Designing a minibinder for an oyster calponin-homology domain

A tryptophan sits at the heart of this binding site, on a helix that mixes hydrophobic and charged side chains. The target is a calponin-homology (CH) domain-containing protein from Crassostrea gigas, and the binder has 65 residues. All structures here are modelled, so every effect on binding is a prediction rather than a measurement.

Target sequence: MDRNKQDVENLKTMWKRDYEQKAHDALKFIKTTIDESVETSGEMVNFYNQLKNGVLLCKLVNALKRGTCTIPETRFASPREGELIKLAIIGMEQLGVTGLFQKDDLVEMKNLTKWLTAICTLQENKN

Starting binder: SETEAEKRARFRRIIKVILQAVKERGGGAPSPSVIRRNLRDYFRVDDEDVDRLAEAVMAALAALQ

Predicted structure:
């Protein structure tokens, strides 16, 4: 086995484990903050699937500061996922989380680490 | 025991390995604190060199983008 190849695989394994622990903690933070059922597995696919429609993120922002993200009531037909993500980004900026990612970092899974970092920052700020 | 030339070669290999792992991972690079931890604990880089090598790693990662 090429030593360089082994080191690459070991690093990827260590980084995956670290990401999954942090993602699980971030989803638990969302779950407890909005007091709703949330699947908290730290797997990247679950993190993406839970957050990609923007609903949990908007609810999180509103729970941290009322009126920060106006979530359409059930009387709205079906807001597009990108619109809720944009509202969540605006709300997070109002809460002091800046230097954020674009909508596509989440919606197209281009940089989920940026989204994870943003949620972790909200958690640290509350504490 | 380790010469300066051997140290430079070891550091170049570490940078190469980290850059390759970032490319294969997708989703962006890990945070600087994670990189420093890997240099110290996994690669066993002496404390006097960790920050300098971490800066070199982060500069190389930025050049990829």
């Amino acid at each position: 086995m090429d030593r360089n190849k082994q080191d690459v695989e070991n690093l990827k394994t260590m980084w995956k484990r670290d990401y999954e622990q942090k993602a699980h903690d971030a989803l638990k933070f969302i779950k407890t903050t909005i007091d709703e059922s949330v699947e908290t597995s730290g797997e990247m696919v679950n993190f993406y699937n839970q957050l990609k429609n923007g609903v949990l993120l908007c609810k999180l922002v509103n729970a941290l500061k009322r009126g920060t993200c106006t979530i359409p009531e059930t009387r709205f037909a079906s807001p597009r996922e990108g619109e809720l993500i944009k509202l969540a980004i605006i709300g997070m900026e109002q809460l002091g989380v800046t230097g954020l990612f674009q909508k596509d970092d989440l919606v197209e899974m281009k940089n989920l680490t940026k989204w994870l970092t943003a949620i972790c920052t909200l958690q640290e700020n509350k504490n | 025991s380790e010469t300066e030339a051997e140290k430079r070669a070891r550091f170049r290999r570490i940078i190469k390995v980290i850059l390759q792992a970032v490319k294969e991972r997708g989703g962006g690079a890990p945070s600087p604190s994670v990189i420093r931890r890997n240099l110290r604990d996994y690669f066993r880089v002496d404390d006097e060199d960790v920050d300098r090598l971490a800066e070199a790693v982060m500069a190389a990662l930025a050049a990829l983008q």

Initially, the binder's first helix lies along target Asn4, Asp7, Val8, Leu11, Lys12 and Trp15. A loop reaches target Thr113, and the second helix returns past the tryptophan. Mutations always refer to the binder, and each design is made from, and compared with, the best design so far.

1. What does Val17→Arg + Glu24→Ile + Tyr42→Leu do? Prediction: The design ranks far lower and has no reliable pose. It removes Glu24's salt bridge to target Lys12 and Tyr42's hydrogen bonds to target Asp7 and Asn10, while putting a long, charged side chain where valine met target Val8. Any of these could contribute.

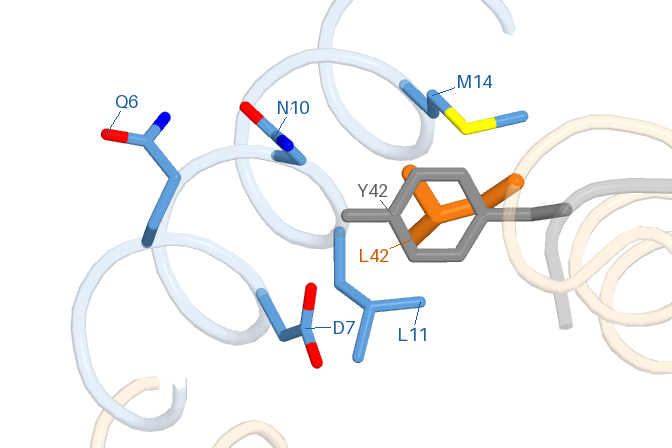
Tyr42→Leu, with the old side chain gray, the new one orange, and target residues including Asp7, Asn10 and Met14 blue. These views use one predicted model apiece and draw its polar contacts as dashes; some don't hold up in repeat predictions, and the text doesn't count them.

2. How does Ile18→Phe + Glu24→Lys + Pro30→Val fare? Prediction: Computed binding barely moves. Phe18 adds contact with target Leu11, and Val30 still meets target Trp15. Lys24 pairs with target Glu9 but sits near target Lys12, so the charge reversal probably just swaps which neighbour attracts and which repels. The starting design stays.

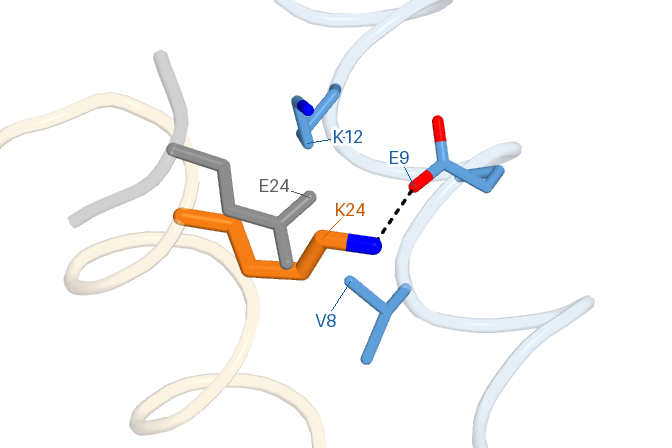
Glu24→Lys beside target Val8, Glu9 and Lys12.

3. What follows from Ile18→Leu + Ala21→Arg + Pro30→Asp? Prediction: Computed binding drops sharply, and the binder's placement is uncertain. Ala21 nestles among target Val8, Leu11 and Trp15, a hydrophobic spot that likely suits arginine poorly. Asp30 also puts charge where proline rested against the tryptophan.

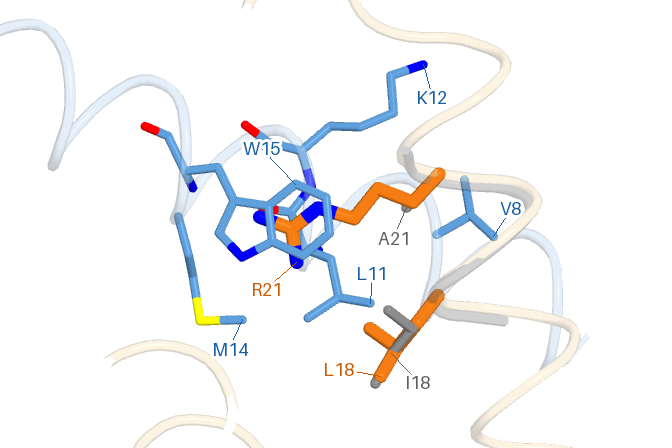
Ala21→Arg + Ile18→Leu laid onto the earlier pose, near target Val8, Leu11 and Trp15.

4. What about Val17→Thr + Gly27→Pro + Gly28→Thr? Prediction: The modelled interface improves. Gly27 offered a backbone hydrogen bond to target Thr113; Pro27 rests on target Met109 and bonds backbone to backbone with target Leu112 and Thr113. Thr28 reaches target Tyr19, Met44 and Leu112, whereas glycine only grazed the site. Thr17 stays against target Asp7 and Val8. A stiffer, fuller loop plausibly helps, though no mutation is tested alone. All three are carried forward.

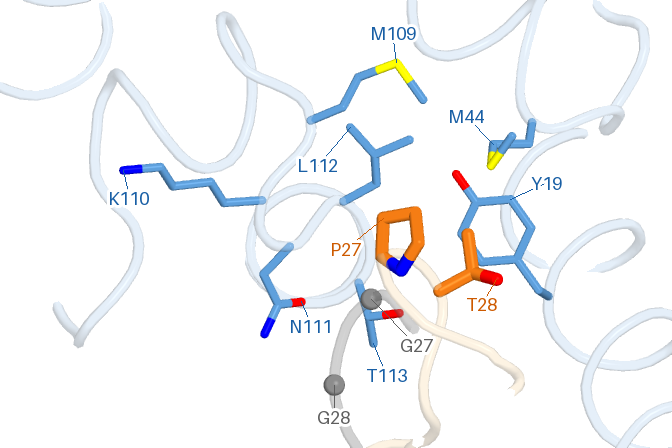
Gly27→Pro + Gly28→Thr with target Tyr19, Met44, Met109, Leu112 and Thr113.

5. Where does Arg25→Trp + Ala29→Leu + Tyr42→Leu rank? Prediction: Far lower. Trp25 keeps arginine's partners, but Leu42 cannot make tyrosine's hydrogen bonds. In the loop, position 29 loses its backbone bond to target Thr113, and Pro27 loses its bonds to target Leu112 and Thr113. A dislodged loop may account for part of the loss.

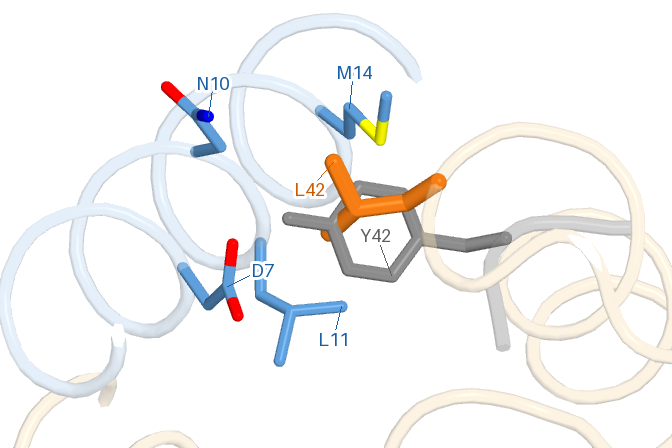
Tyr42→Leu beside target Asp7, Asn10, Leu11 and Met14.

6. What happens with Ala21→Leu + Glu24→Asp + Val34→Pro? Prediction: This is expected to be a much weaker binder, with no dependable pose. Leucine may overfill alanine's niche, aspartate has less reach toward target Lys12, and proline could distort the second helix.

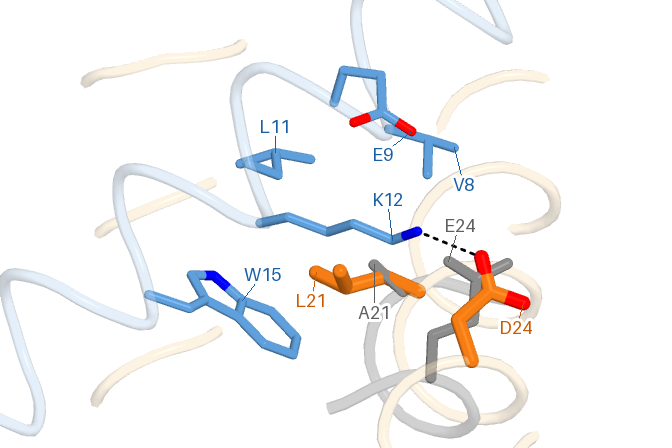
Ala21→Leu + Glu24→Asp near target Val8, Lys12 and Trp15.

7. How does Gln20→Leu + Pro30→Leu + Tyr42→Gly compare? Prediction: Computed binding goes down steeply, and no clear pose emerges. The old side chains at 20 and 30 touched target Val8 and Trp15, respectively. Glycine removes the whole ring lying against target Asp7, Asn10 and Met14, and may also loosen the helix.

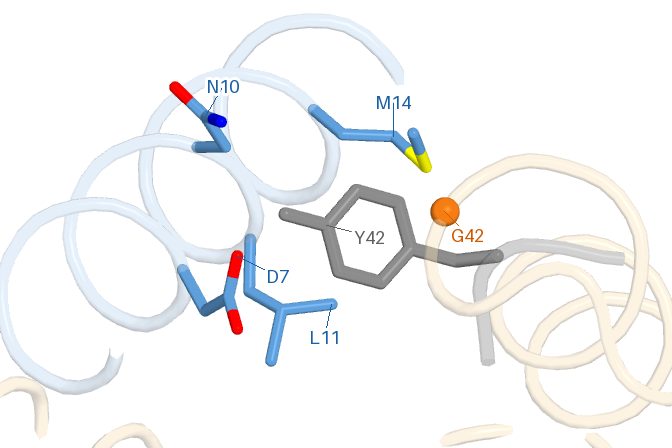
Tyr42→Gly with target Asp7, Asn10, Leu11 and Met14.

8. What comes of Arg13→Gln + Ala21→Pro + Val22→Pro? Prediction: The design ranks far lower and cannot be placed reliably. Proline lacks the backbone hydrogen that a helix needs, so consecutive prolines probably break the first helix just where it meets target Trp15.

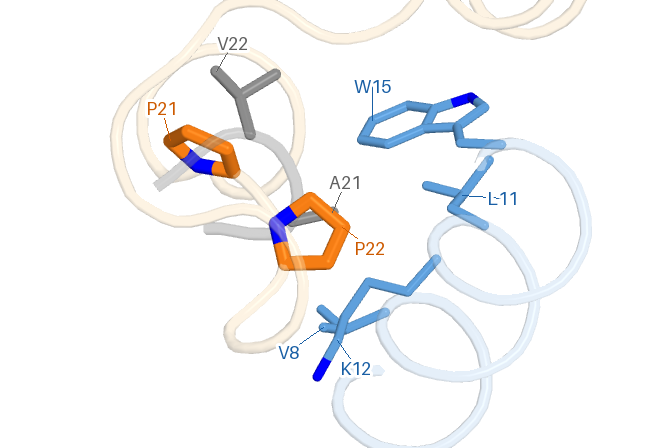
Ala21→Pro + Val22→Pro laid onto the earlier pose, near target Val8, Leu11 and Trp15.

9. What is the effect of Pro27→Asn + Thr28→Asp + Pro30→Ala? Prediction: The modelled interface deteriorates. Ala30 still meets target Trp15, but Asn27 makes no lasting contact, Asp28 gives up threonine's packing, and Ala29 loses its backbone bond to target Thr113. These more polar residues seem ill suited to the hydrophobic patch around target Met44, Met109 and Leu112.

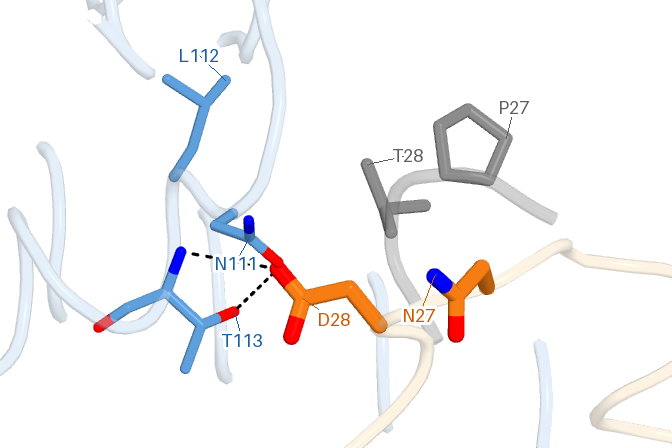
Thr28→Asp + Pro27→Asn near target Asn111, Leu112 and Thr113, with the old binder laid onto the new pose.

10. How does Arg13→His + Ala21→Val + Glu24→Asp perform? Prediction: It is expected to be a weaker binder. His13 gains a hydrogen bond to target Asp7, Val21 adds contact with target Lys12, and Asp24 keeps the salt bridge. However, Arg25 leaves target Trp15 and Thr28 leaves target Leu112. Even valine's modest extra bulk may nudge the binder away.

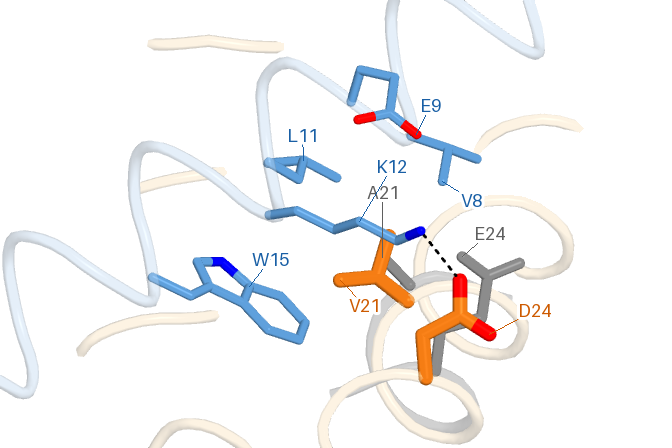
Ala21→Val + Glu24→Asp beside target Val8, Leu11, Lys12 and Trp15.

11. What does Thr28→Gly + Val34→Ser + Asn38→Thr bring? Prediction: A large fall in computed binding. Gly28 forfeits the packing against target Tyr19, Met44 and Leu112, and Pro27 loses its backbone bond to that leucine. Ser34 remains peripheral, while Thr38 leaves target Leu11 but keeps the hydrogen bond to target Trp15. The loop change looks the likeliest cause.

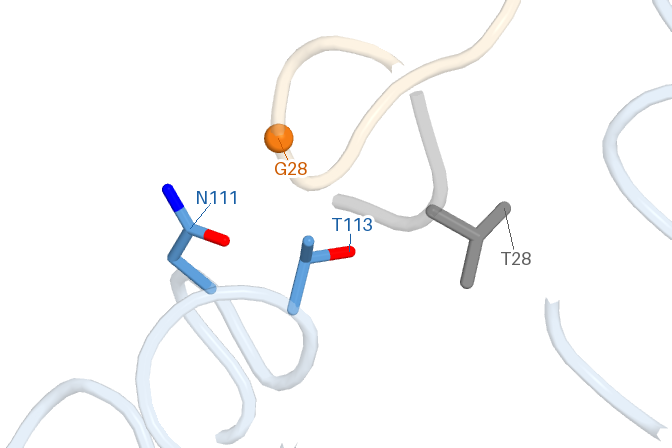
Thr28→Gly near target Asn111 and Thr113, with the old binder laid onto the new pose.

12. And Val22→Ala + Ser31→Asp + Asn38→Thr? Prediction: This is expected to be a stronger binder. Asp31 hydrogen-bonds to target Thr117, which serine only brushed. Ala22 largely withdraws from target Trp15, while Ile18 and Thr38 now lie against it, the latter keeping asparagine's hydrogen bond. Smaller side chains may let the helices settle around the ring. Thr38 also appears in design 11, so it does not ensure a gain. The combination becomes the best design so far.

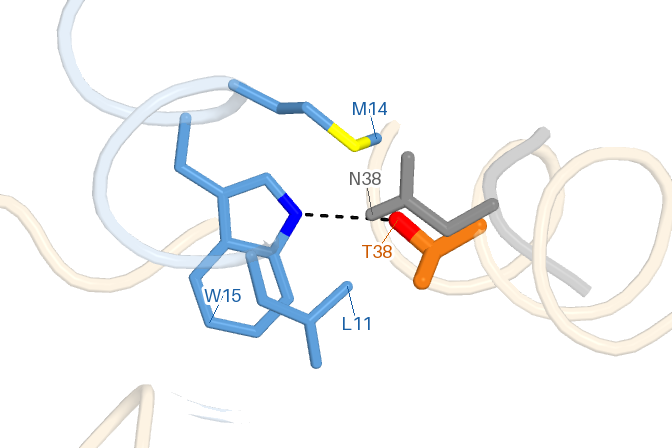
Asn38→Thr with target Leu11, Met14 and Trp15.

13. What results from Glu24→Asp + Arg25→Tyr + Ile35→Lys? Prediction: The modelled interface deteriorates badly. Tyr25 makes new hydrogen bonds to the target backbone, but Asp24 loses the salt bridge to target Lys12, and positions 35 and 38 stop packing against target Trp15. Uncovering the tryptophan may outweigh the added bonds.

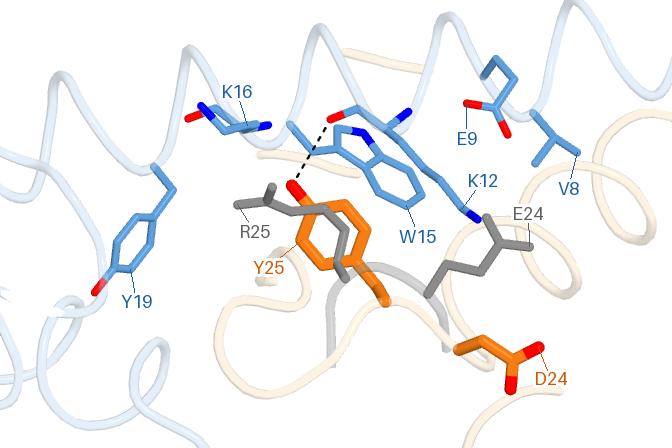
Arg25→Tyr + Glu24→Asp near target Lys12, Trp15 and Lys16.

14. How does Thr17→Trp + Gln20→Tyr + Arg25→Glu turn out? Prediction: It ranks much lower. Trp17 loses threonine's hydrogen bond to target Asn4 and its contacts with target Asp7 and Val8. Tyr20 still touches that valine, but Ala21 no longer does, and Glu25 lets go of target Trp15 and Lys16. The large rings may prop the helices apart.

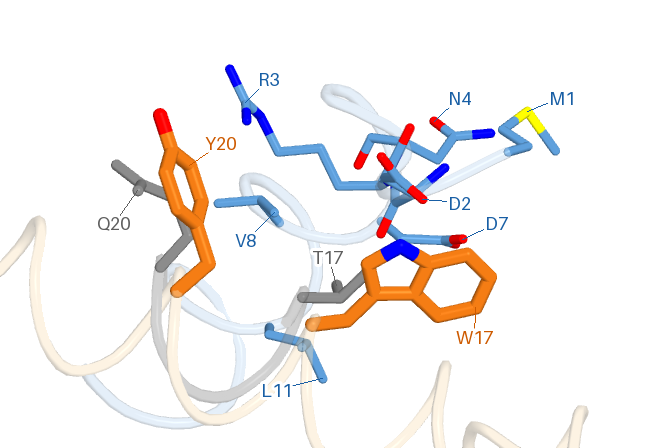
Thr17→Trp + Gln20→Tyr beside target Asn4, Asp7 and Val8.

15. What happens with Ala5→Gly + Arg25→Met + Arg37→Ser? Prediction: Computed binding holds about level. Met25 preserves arginine's contacts with target Lys12, Trp15 and Lys16, suggesting that a long, flexible chain matters more here than positive charge. Ser37 gives up a salt bridge to target Asp18 but also escapes repulsion from target Lys22. Position 5 makes no stable contact. The mutations are not kept.

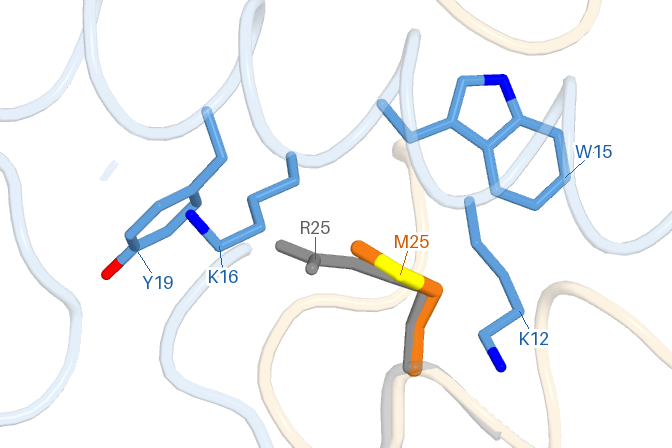
Arg25→Met among target Lys12, Trp15, Lys16 and Tyr19.

16. Where does Ile18→Leu + Gln20→Val + Phe43→Leu rank? Prediction: About the same, so design 12 stays. Leu18 picks up target Leu11 as position 43 releases it, perhaps compensating, and Val20 still meets target Val8. Tyr42 loses its hydrogen bonds to target Asp7 and Asn10, so those bonds may be dispensable.

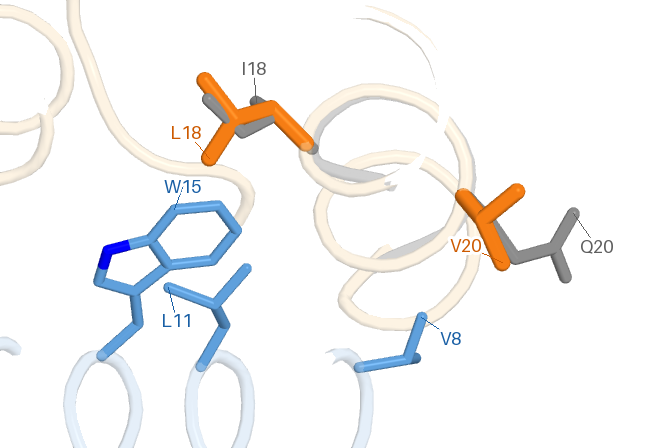
Ile18→Leu + Gln20→Val with target Val8, Leu11 and Trp15.

17. What does Arg10→Phe + Thr17→Ile + Asp41→Gly do? Prediction: Computed binding is essentially unchanged, and the mutations are set aside. Ile17 trades the hydrogen bond to target Asn4 for packing and retains target Asp7 and Val8, suggesting that shape matters more than the hydroxyl. Positions 10 and 41 have no lasting target contact before or after.

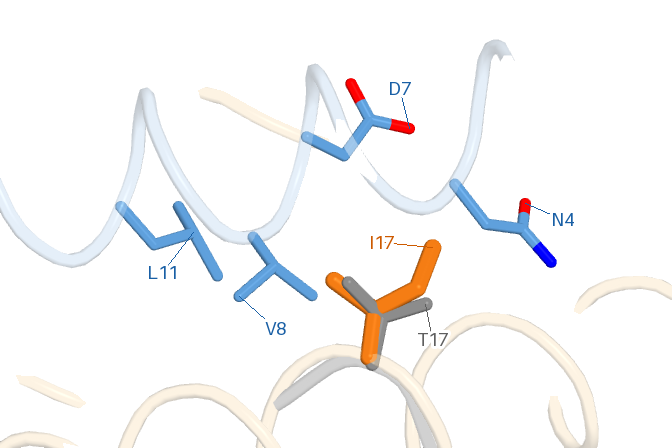
Thr17→Ile beside target Asn4, Asp7, Val8 and Leu11.

Design 12 is the best overall, with a confidently modelled interface and far better predicted binding than the start. It carries Val17→Thr + Val22→Ala + Gly27→Pro + Gly28→Thr + Ser31→Asp + Asn38→Thr.

Final binder: SETEAEKRARFRRIIKTILQAAKERGPTAPDPSVIRRTLRDYFRVDDEDVDRLAEAVMAALAALQ

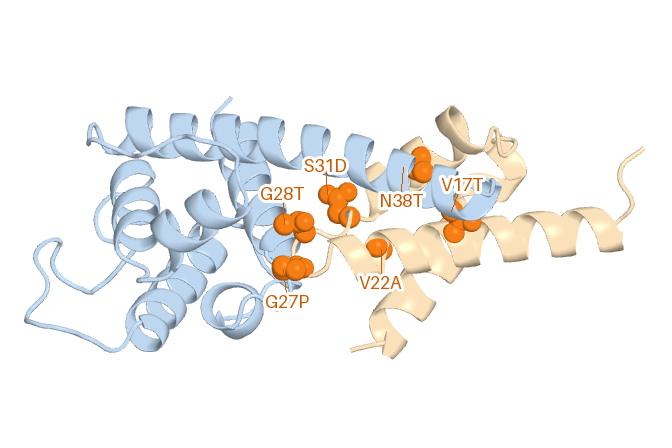
The final complex, with the target pale blue, the binder pale orange, and side chains that differ from the start as orange spheres.

The predictions favor a binder that surrounds target Trp15 with mostly nonpolar surfaces from positions 18, 21, 25, 30, 34 and 35, plus a hydrogen bond from 38. They prefer alanine at 21, a compact branched residue at 17, and arginine or methionine at 25. Glu24 pairs with target Lys12, and Tyr42 covers target Leu11 and Met14. In the loop, they favor Pro27 and Thr28 against the hydrophobic patch, Ala29 bonding through its backbone to target Thr113, and Asp31 reaching target Thr117.

Because the mutations come in groups, these preferences are inferences. The predictions argue against enlarging position 21, placing bulky residues at 17, removing the ring at 42, putting prolines within the helices, or disturbing the loop's backbone bonds to target Leu112 and Thr113.